# Designing a minibinder for a PadR family transcriptional regulator

The target is a bacterial PadR family transcriptional regulator.

Target sequence: MTTGSSDPTRSSAAGSALDDHLPLSTSDFHVLLVLAARDLYGYALMQAVERESGGVVTPDLGALYRALARLERGGLVEEAASPEDAAPSPGRQRRYYGITGLGRRVLAAEASRLRSAVELATLRLAPGLTP

Starting binder, an 89-residue minibinder: EDFMEEKEFKNKKEMIDFLRENDLEKLPLDRIFFKSADGNERGYIILKKDDDGNFSSLTYIDSNGDEYVVEKDEAEFFIDLLEEFLEAQ

Folding the sequences together gives this model.
């Protein structure tokens, strides 16, 4: 028990800290999911969320603003550098957003939580197995 | 008249440029807005002050009358998003 620098309880505490961010709202989940693939500016992010959710999540300006503000305050999203191939415009630069390391871990934890829920729903809705 | 200090812009770009060129903390305005020449596009920004007279929050009201309340810490971030959404129109 006094054999090294590792502390199992600290590792477990990191996993518990992820649960403080769960559950994600549907909008927050889809924003993180899109940003896990690439950094995007706000309007492009809105378009990607709408497209990747099959039109089910269709954030307007206010919904996107609130999702990004919430995710930034939580440390799950941060401002990212513009891509090198973005054409610069005089007097204007788009703000890009990126998922953080914490954001990736929270997204993974939420995906795991949702998988368990889907498995349970499938079991309970199966004909002849669970009436 | 309730002492409101207002500024009108001919288009959304001029309003956005004004917001970026000025320190919101120091603006002596309560409301700024744009209205396109044909009247089909308009947008209103209400600048709210705290008890000390300092900028505390921003409310954007779009052409449909929908309101977006933004705390001062996030005003520049919101203005960046707003510009992108307006340009997509």
């Amino acid at each position: 028990m006094t054999t090294g620098s590792s502390d199992p309880t600290r590792s477990s505490a990191a996993g518990s800290a992820l649960d403080d961010h769960l559950p994600l709202s549907t909008s927050d989940f889809h924003v993180l999911l899109v940003l896990a693939a690439r950094d995007l500016y706000g309007y492009a992010l809105m378009q990607a969320v709408e497209r990747e959710s099959g039109g089910v999540v269709t954030p307007d300006l206010g919904a996107l603003y609130r999702a990004l503000a919430r995710l930034e305050r939580g440390g799950l999203v941060e401002e990212a550098a513009s891509p090198e191939d973005a054409a610069p415009s005089p007097g204007r630069q788009r703000r890009y957003y990126g998922i953080t390391g914490l954001g990736r871990r929270v997204l993974a934890a939420e995906a795991s939580r949702l998988r368990s829920a889907v498995e349970l729903a499938t079991l309970r809705l199966a004909p002849g197995l669970t009436p | 008249e309730d002492f409101m200090e207002e500024k009108e812009f001919k288009n959304k770009k001029e309003m956005i440029d004004f917001l970026r060129e000025n320190d919101l903390e120091k603006l002596p305005l309560d409301r700024i807005f744009f209205k396109s020449a044909d009247g089909n596009e308009r947008g209103y920004i209400i600048l709210k002050k705290d008890d000390d007279g300092n900028f505390s929050s921003l409310t954007y009201i779009d052409s449909n009358g929908d309101e977006y309340v933004v705390e001062k810490d996030e005003a520049e971030f919101f203005i960046d998003l707003l510009e992108e959404f307006l340009e997509a129109q």

All structures and changes in binding here come from prediction, not measurement.

## The second helix and its neighbouring strand

Would L81Q, L82M, F85Y and E87A together count as affinity-maturing? No, predicted affinity erodes sharply, and no reliable complex emerges. In the starting binder, Leu81 rests against target Gly42, Tyr65 and Leu68, while Phe85 meets target Tyr43, Met46, Asp60, Leu61 and Leu64. Glu87 pairs with target Arg92, and Leu82 only grazes the target. A polar glutamine may suit this largely hydrophobic patch poorly, though no substitution is tested alone. The starting binder remains the template, the best design so far, on which the next step builds.

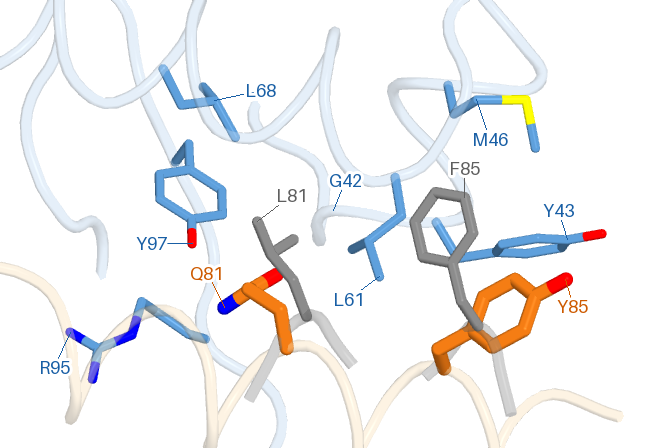
L81Q and F85Y laid onto the starting pose, with old side chains gray, new ones orange and target residues, including Tyr43, Met46 and Leu68, blue. Dashes in these pictures mark polar contacts in a single prediction; the text counts only contacts that most of the models share.

What happens to binding when the binder carries D2E, E76D and F77M? It probably improves, and this variant becomes the template. Phe77, on the second helix, lies against target Tyr65, Leu68, Ala69, Arg95 and Tyr97. Met77 keeps Leu68 and both tyrosines and reaches target Glu72. Position 2 makes no lasting contact, and position 76 only brushes target Arg95. Flexible methionine may fit better than a rigid ring, enough to outweigh binder Glu83 losing its salt bridge to target Arg92.

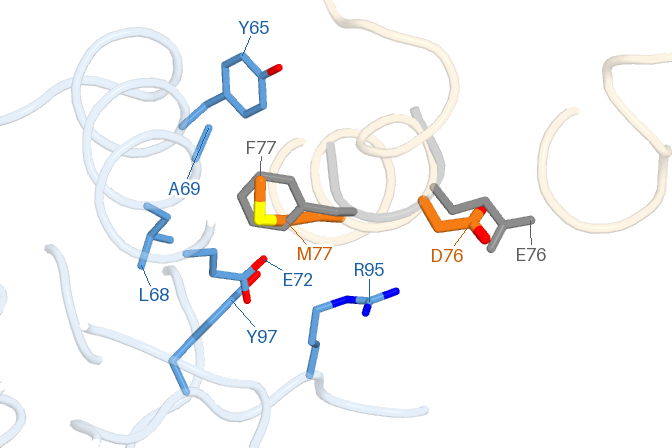
F77M and E76D near target Tyr65, Leu68, Glu72, Arg95 and Tyr97.

How are V70Q, E74D, L81F and E87D predicted to affect complex formation? It is strongly disfavoured, with no dependable pose, so the template stands. Binder Val70, Glu74 and Leu81 all touch target Tyr65, with Glu74 also hydrogen-bonding to it and pairing with target Arg73. Glu87 pairs with target Arg92 and Arg94. Shorter acids may fall short of their partners, and phenylalanine may crowd leucine's space.

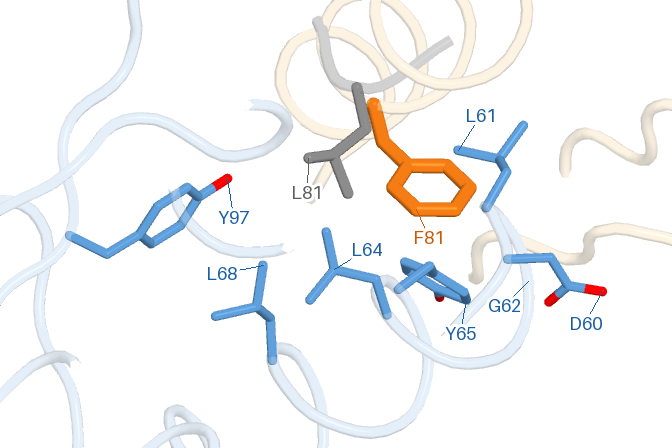
L81F laid onto the template's pose, near target Leu61, Tyr65 and Leu68.

Weaker or stronger: the binder with K13R and Y68E? Stronger, by prediction, and both substitutions enter the template. Binder Tyr68, on the fifth strand, touches target Gly62. Glu68 keeps that contact, adds target Tyr65 and Arg66, and forms a salt bridge with the arginine. That charge pairing is the likelier source of the gain, since Arg13, in the first helix, only brings a like charge near target Arg92.

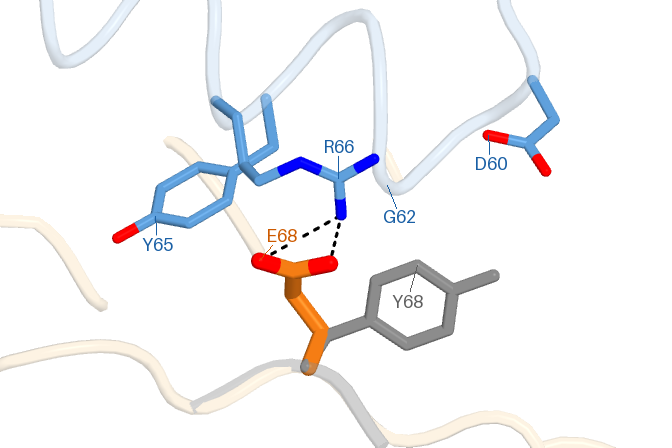
Y68E beside target Gly62, Tyr65 and Arg66.

What verdict would you give E68Q, E74R, L81M and F85Y? Neutral; predicted binding is about flat, and the template is retained. Gln68 trades the salt bridge to target Arg66 for a hydrogen bond. Arg74 loses the hydrogen bond to target Tyr65 and pairs with target Glu72, but sits near the like-charged Arg73. Met81 leaves target Gly42 and reaches Leu61 and Leu64, while Tyr85 loses target Asp60 and Leu64. Gains and losses may cancel. Tyr85 is tolerated here, so it is unlikely to explain the first step by itself.

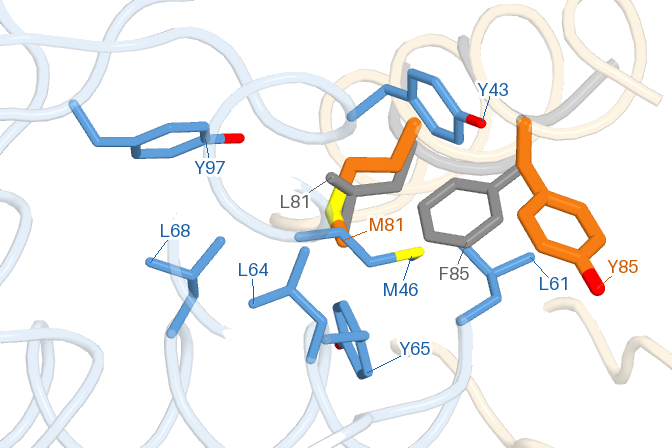
L81M and F85Y among target Tyr43, Met46, Leu61, Leu64 and Tyr65.

What is the expected binding outcome of E68N, V69D and M77Q? Probably diminished binding, so none is kept. Asn68 hydrogen-bonds to target Arg66 but lacks glutamate's salt bridge and packing. Gln77 hydrogen-bonds to target Glu72 and Tyr97 but gives up Tyr65 and Leu68. Position 69 hardly reaches the target either way, and binder Asp62 now approaches the like-charged target Asp60. The new hydrogen bonds apparently do not repay these costs.

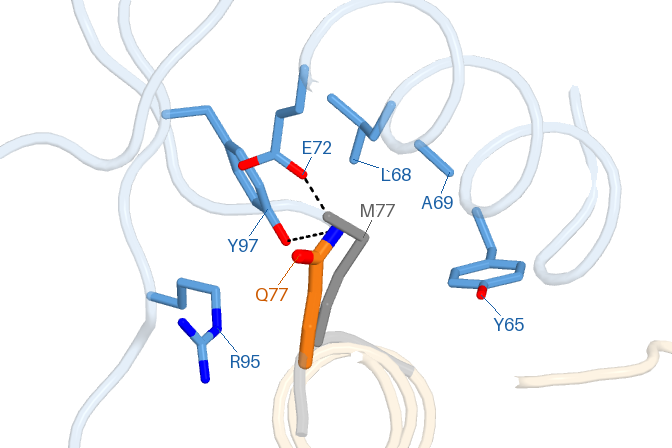
M77Q near target Tyr65, Leu68, Glu72 and Tyr97.

## The sheet and the helical face

Would I32V with I61V be considered an affinity-maturing change? No, predicted affinity stays about flat, and the template is unchanged. These binder positions, on the second and fourth strands, make no persistent target contact with either side chain. Removing a methyl group from each seems to matter little, although binder Met77 picks up a contact with target Arg95.

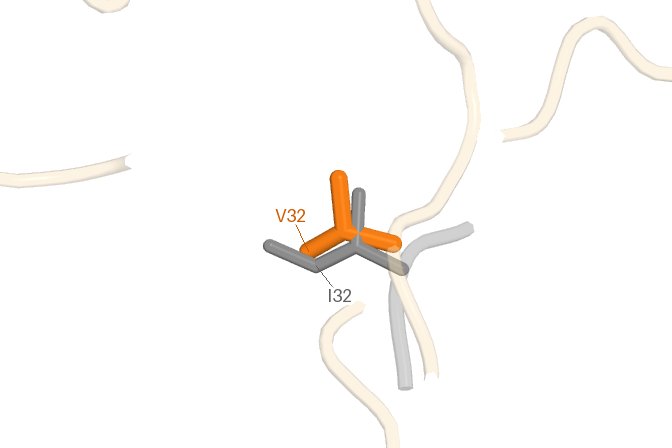
I32V, with no target residue close enough to be drawn.

What happens to binding with E74L, D80W, L81F and E84L? It probably deteriorates severely, leaving no trustworthy pose, and the variant is dropped. In the template, Glu74 bonds to target Tyr65 and Arg73, Asp80 pairs with target Arg95, and Glu84 hydrogen-bonds to the backbone of target Gly42 and Tyr43. Hydrophobic replacements cannot reproduce these bonds, and phenylalanine again adds bulk at position 81. Any of these could contribute.

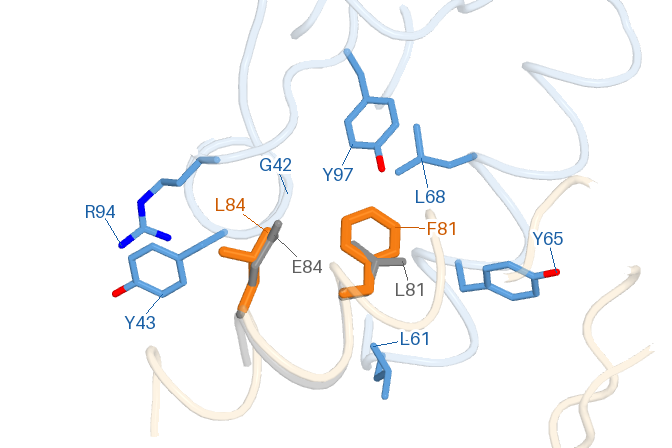
L81F and E84L near target Gly42, Tyr43, Tyr65 and Leu68.

What do you predict for complex formation with E5L, E8P, R20K and E74N? It is predicted to be favoured, and all four join the template. Asn74 keeps glutamate's hydrogen bond and packing with target Tyr65, without the salt bridge to target Arg73. Positions 5 and 8, on the first strand, have no stable target contact, and Lys20 just skims target Arg92. Binder Tyr60 also loses target Leu61, and binder Glu68 loses target Gly62. The contacts do not explain the gain, but they suggest that this salt bridge is dispensable.

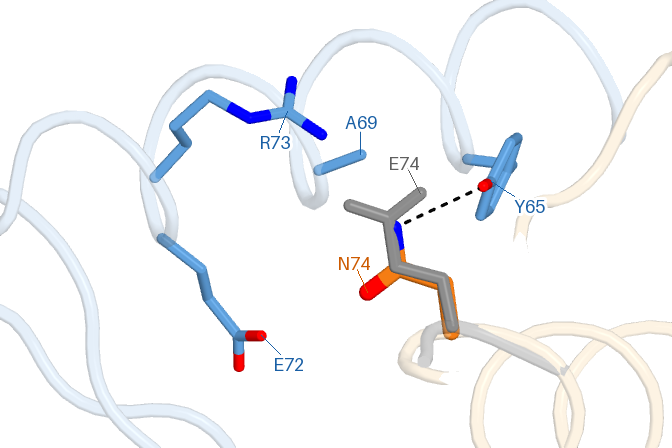
E74N beside target Tyr65, Ala69, Glu72 and Arg73.

## Around target Tyr65 and Tyr43

Weaker or stronger: the binder with E68Y, M77K, L81E and F85E? Far weaker in the prediction, with no credible pose, so the template holds. Restoring binder Tyr68 removes the charge that pairs with target Arg66. The other substitutions put charges where Met77, Leu81 and Phe85 cover target residues such as Leu68, Met46 and Leu61. Burying a charge strips away its water, a cost this surface probably cannot repay.

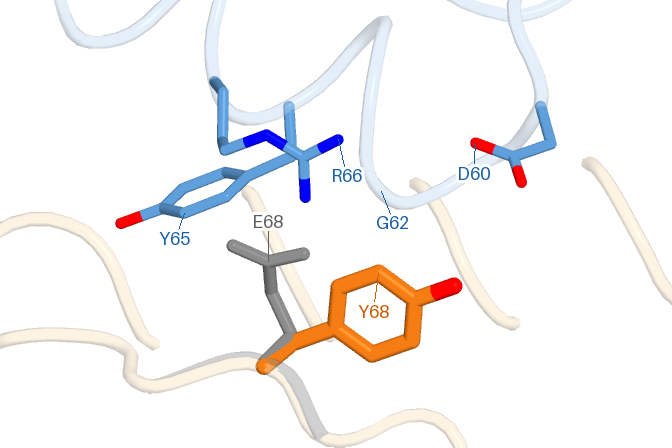
E68Y laid onto the template's pose, near target Gly62, Tyr65 and Arg66.

What verdict would you give L81I, L82Y and E84R? Very unfavourable; predicted binding drops, no pose is convincing, and the variant is set aside. Isoleucine branches closer to the backbone than leucine and may fit differently against target Gly42, Tyr65 and Leu68. Tyrosine enlarges a position that scarcely reaches target Leu61. Arginine removes the carboxylate with which binder Glu84 accepts hydrogen bonds from the target backbone.

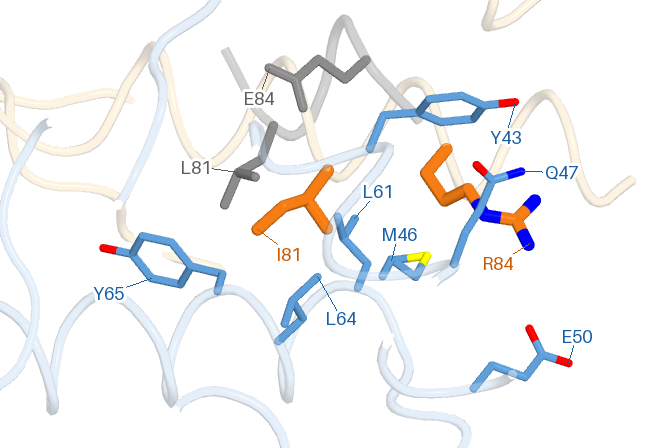
L81I and E84R near target Tyr43, Met46, Leu61 and Tyr65.

What is the expected binding outcome of E71I and E84R? Probably greatly diminished binding, again without a reliable pose, and neither is adopted. Binder Glu71, on the fifth strand, pairs with target Arg73, which isoleucine cannot do. Arginine's side chain donates hydrogen bonds, making it a poor stand-in for Glu84 at target Gly42 and Tyr43. Its presence in both this step and the previous one casts suspicion on it, though it is never isolated.

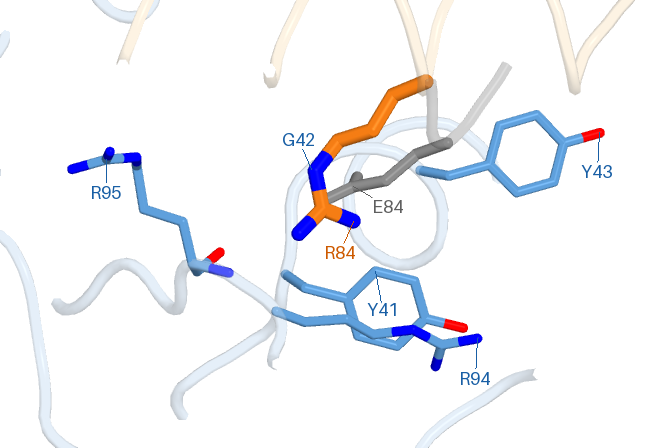
E84R laid onto the template's pose, near target Gly42, Tyr43, Arg94 and Arg95.

Would M77F, L81M and F85W mature the binder's affinity? No, they erode predicted affinity heavily and are discarded. Phe77 touches target Ala69 in place of Glu72, Met81 shifts from target Gly42 toward Leu61 and Leu64, and Trp85 gains target Gly42 while losing Asp60. Packing remains extensive, so the contacts alone do not explain the drop. Met81 appeared in an earlier neutral step, which points tentatively to the two larger aromatic side chains.

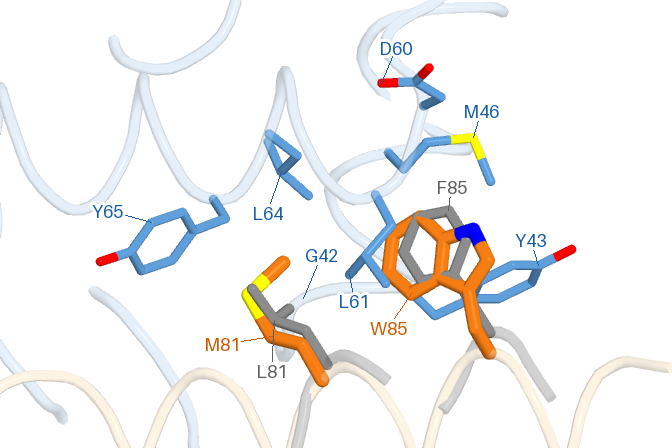
F85W and L81M among target Gly42, Tyr43, Met46, Leu61 and Leu64.

What happens to binding when the binder carries L81P and E87A? It probably deteriorates drastically, with no pose to rely on, and the template stays. By now binder Glu87 only brushes target Ser89, so alanine removes little. Proline is the likelier cause: it lacks the backbone hydrogen a helix needs, and it removes leucine's reach toward target Gly42, Tyr65 and Leu68.

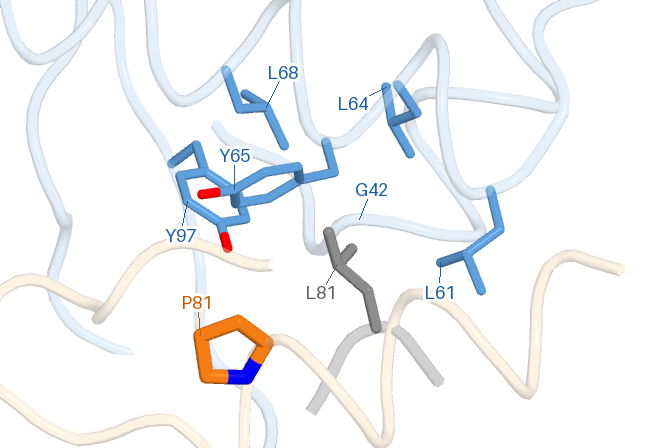
L81P laid onto the template's pose, near target Gly42, Tyr65 and Leu68.

How should F78L, E84D and F85Y affect complex formation? It is predicted to be disfavoured, so they are not carried forward. Leu78 keeps target Tyr65 but loses Leu61, which binder Leu81 and Leu82 now pack against. The shorter Asp84 touches target Tyr41 and bonds to the backbone of Gly42, but no longer to Tyr43. Tyr85 gains a hydrogen bond to the backbone of target Pro59 while losing Leu64. Shortening positions 78 and 84 may matter most, since Tyr85 was tolerated once before.

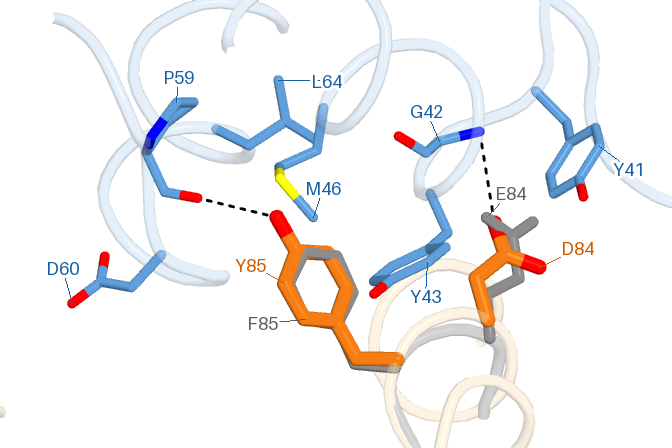
F85Y and E84D near target Tyr41, Gly42, Tyr43 and Pro59.

Weaker or stronger: the binder with V70Q, F78M, L82F and F85L? Much weaker, as modelled, with no dependable pose, and the template is kept. Binder Val70 and Phe78 both lie against target Tyr65, and Phe78 and Phe85 both cover target Leu61. Losing both rings probably thins this packing, and a new ring at the peripheral position 82 apparently cannot compensate.

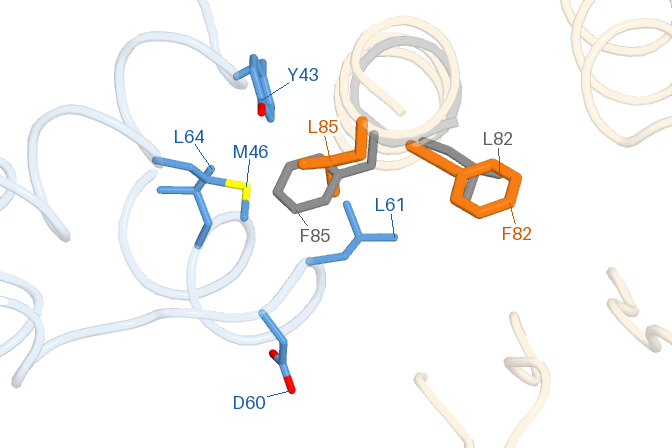
F85L and L82F near target Tyr43, Met46, Leu61 and Leu64.

## What the target wants from a binder

The best design is the last template, predicted to bind far better than the start. It carries D2E, E5L, E8P, K13R, R20K, Y68E, E74N, E76D and F77M.

Final binder: EEFMLEKPFKNKREMIDFLKENDLEKLPLDRIFFKSADGNERGYIILKKDDDGNFSSLTYIDSNGDEEVVEKDNADMFIDLLEEFLEAQ

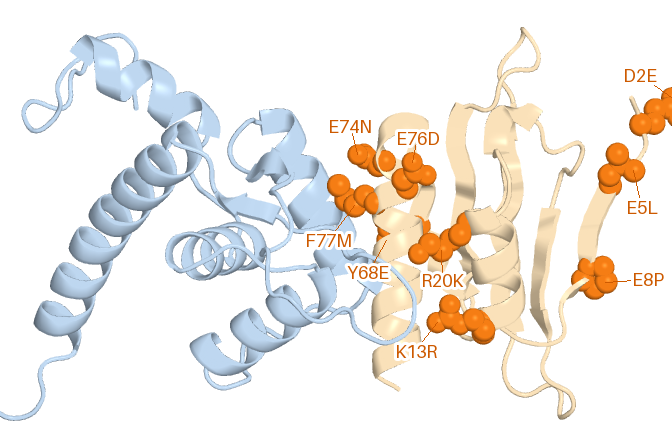
The final complex, with the target pale blue, the binder pale orange and side chains that differ from the start as orange spheres.

Because the substitutions came in groups, preferences at single positions are inferences. The predictions favour a hydrophobic face on the binder's second helix: flexible Met77 against target Tyr65, Leu68 and Tyr97, aromatic Phe78 over target Leu61 and Tyr65, Leu81 against target Gly42, Tyr65 and Leu68, and Phe85 among target Tyr43, Met46, Leu61 and Leu64. Binder Val70 and Ala88 extend this packing. Met81 and Tyr85 can be tolerated, but appear in no improved design.

Around that face, the predictions favour well-placed polar partners. Binder Glu84 reaches the backbone of both target Gly42 and Tyr43, and Asn74 hydrogen-bonds to target Tyr65 without needing a charge. The binder's acidic Glu68, Glu71 and Asp80 pair with target Arg66, Arg73 and Arg95, respectively.

The predictions argue against charges or polar amides at binder positions 77 and 81, proline or a ring at 81, tryptophan or a charge at 85, smaller side chains at 78 and 85, and replacing Glu84, even with aspartate.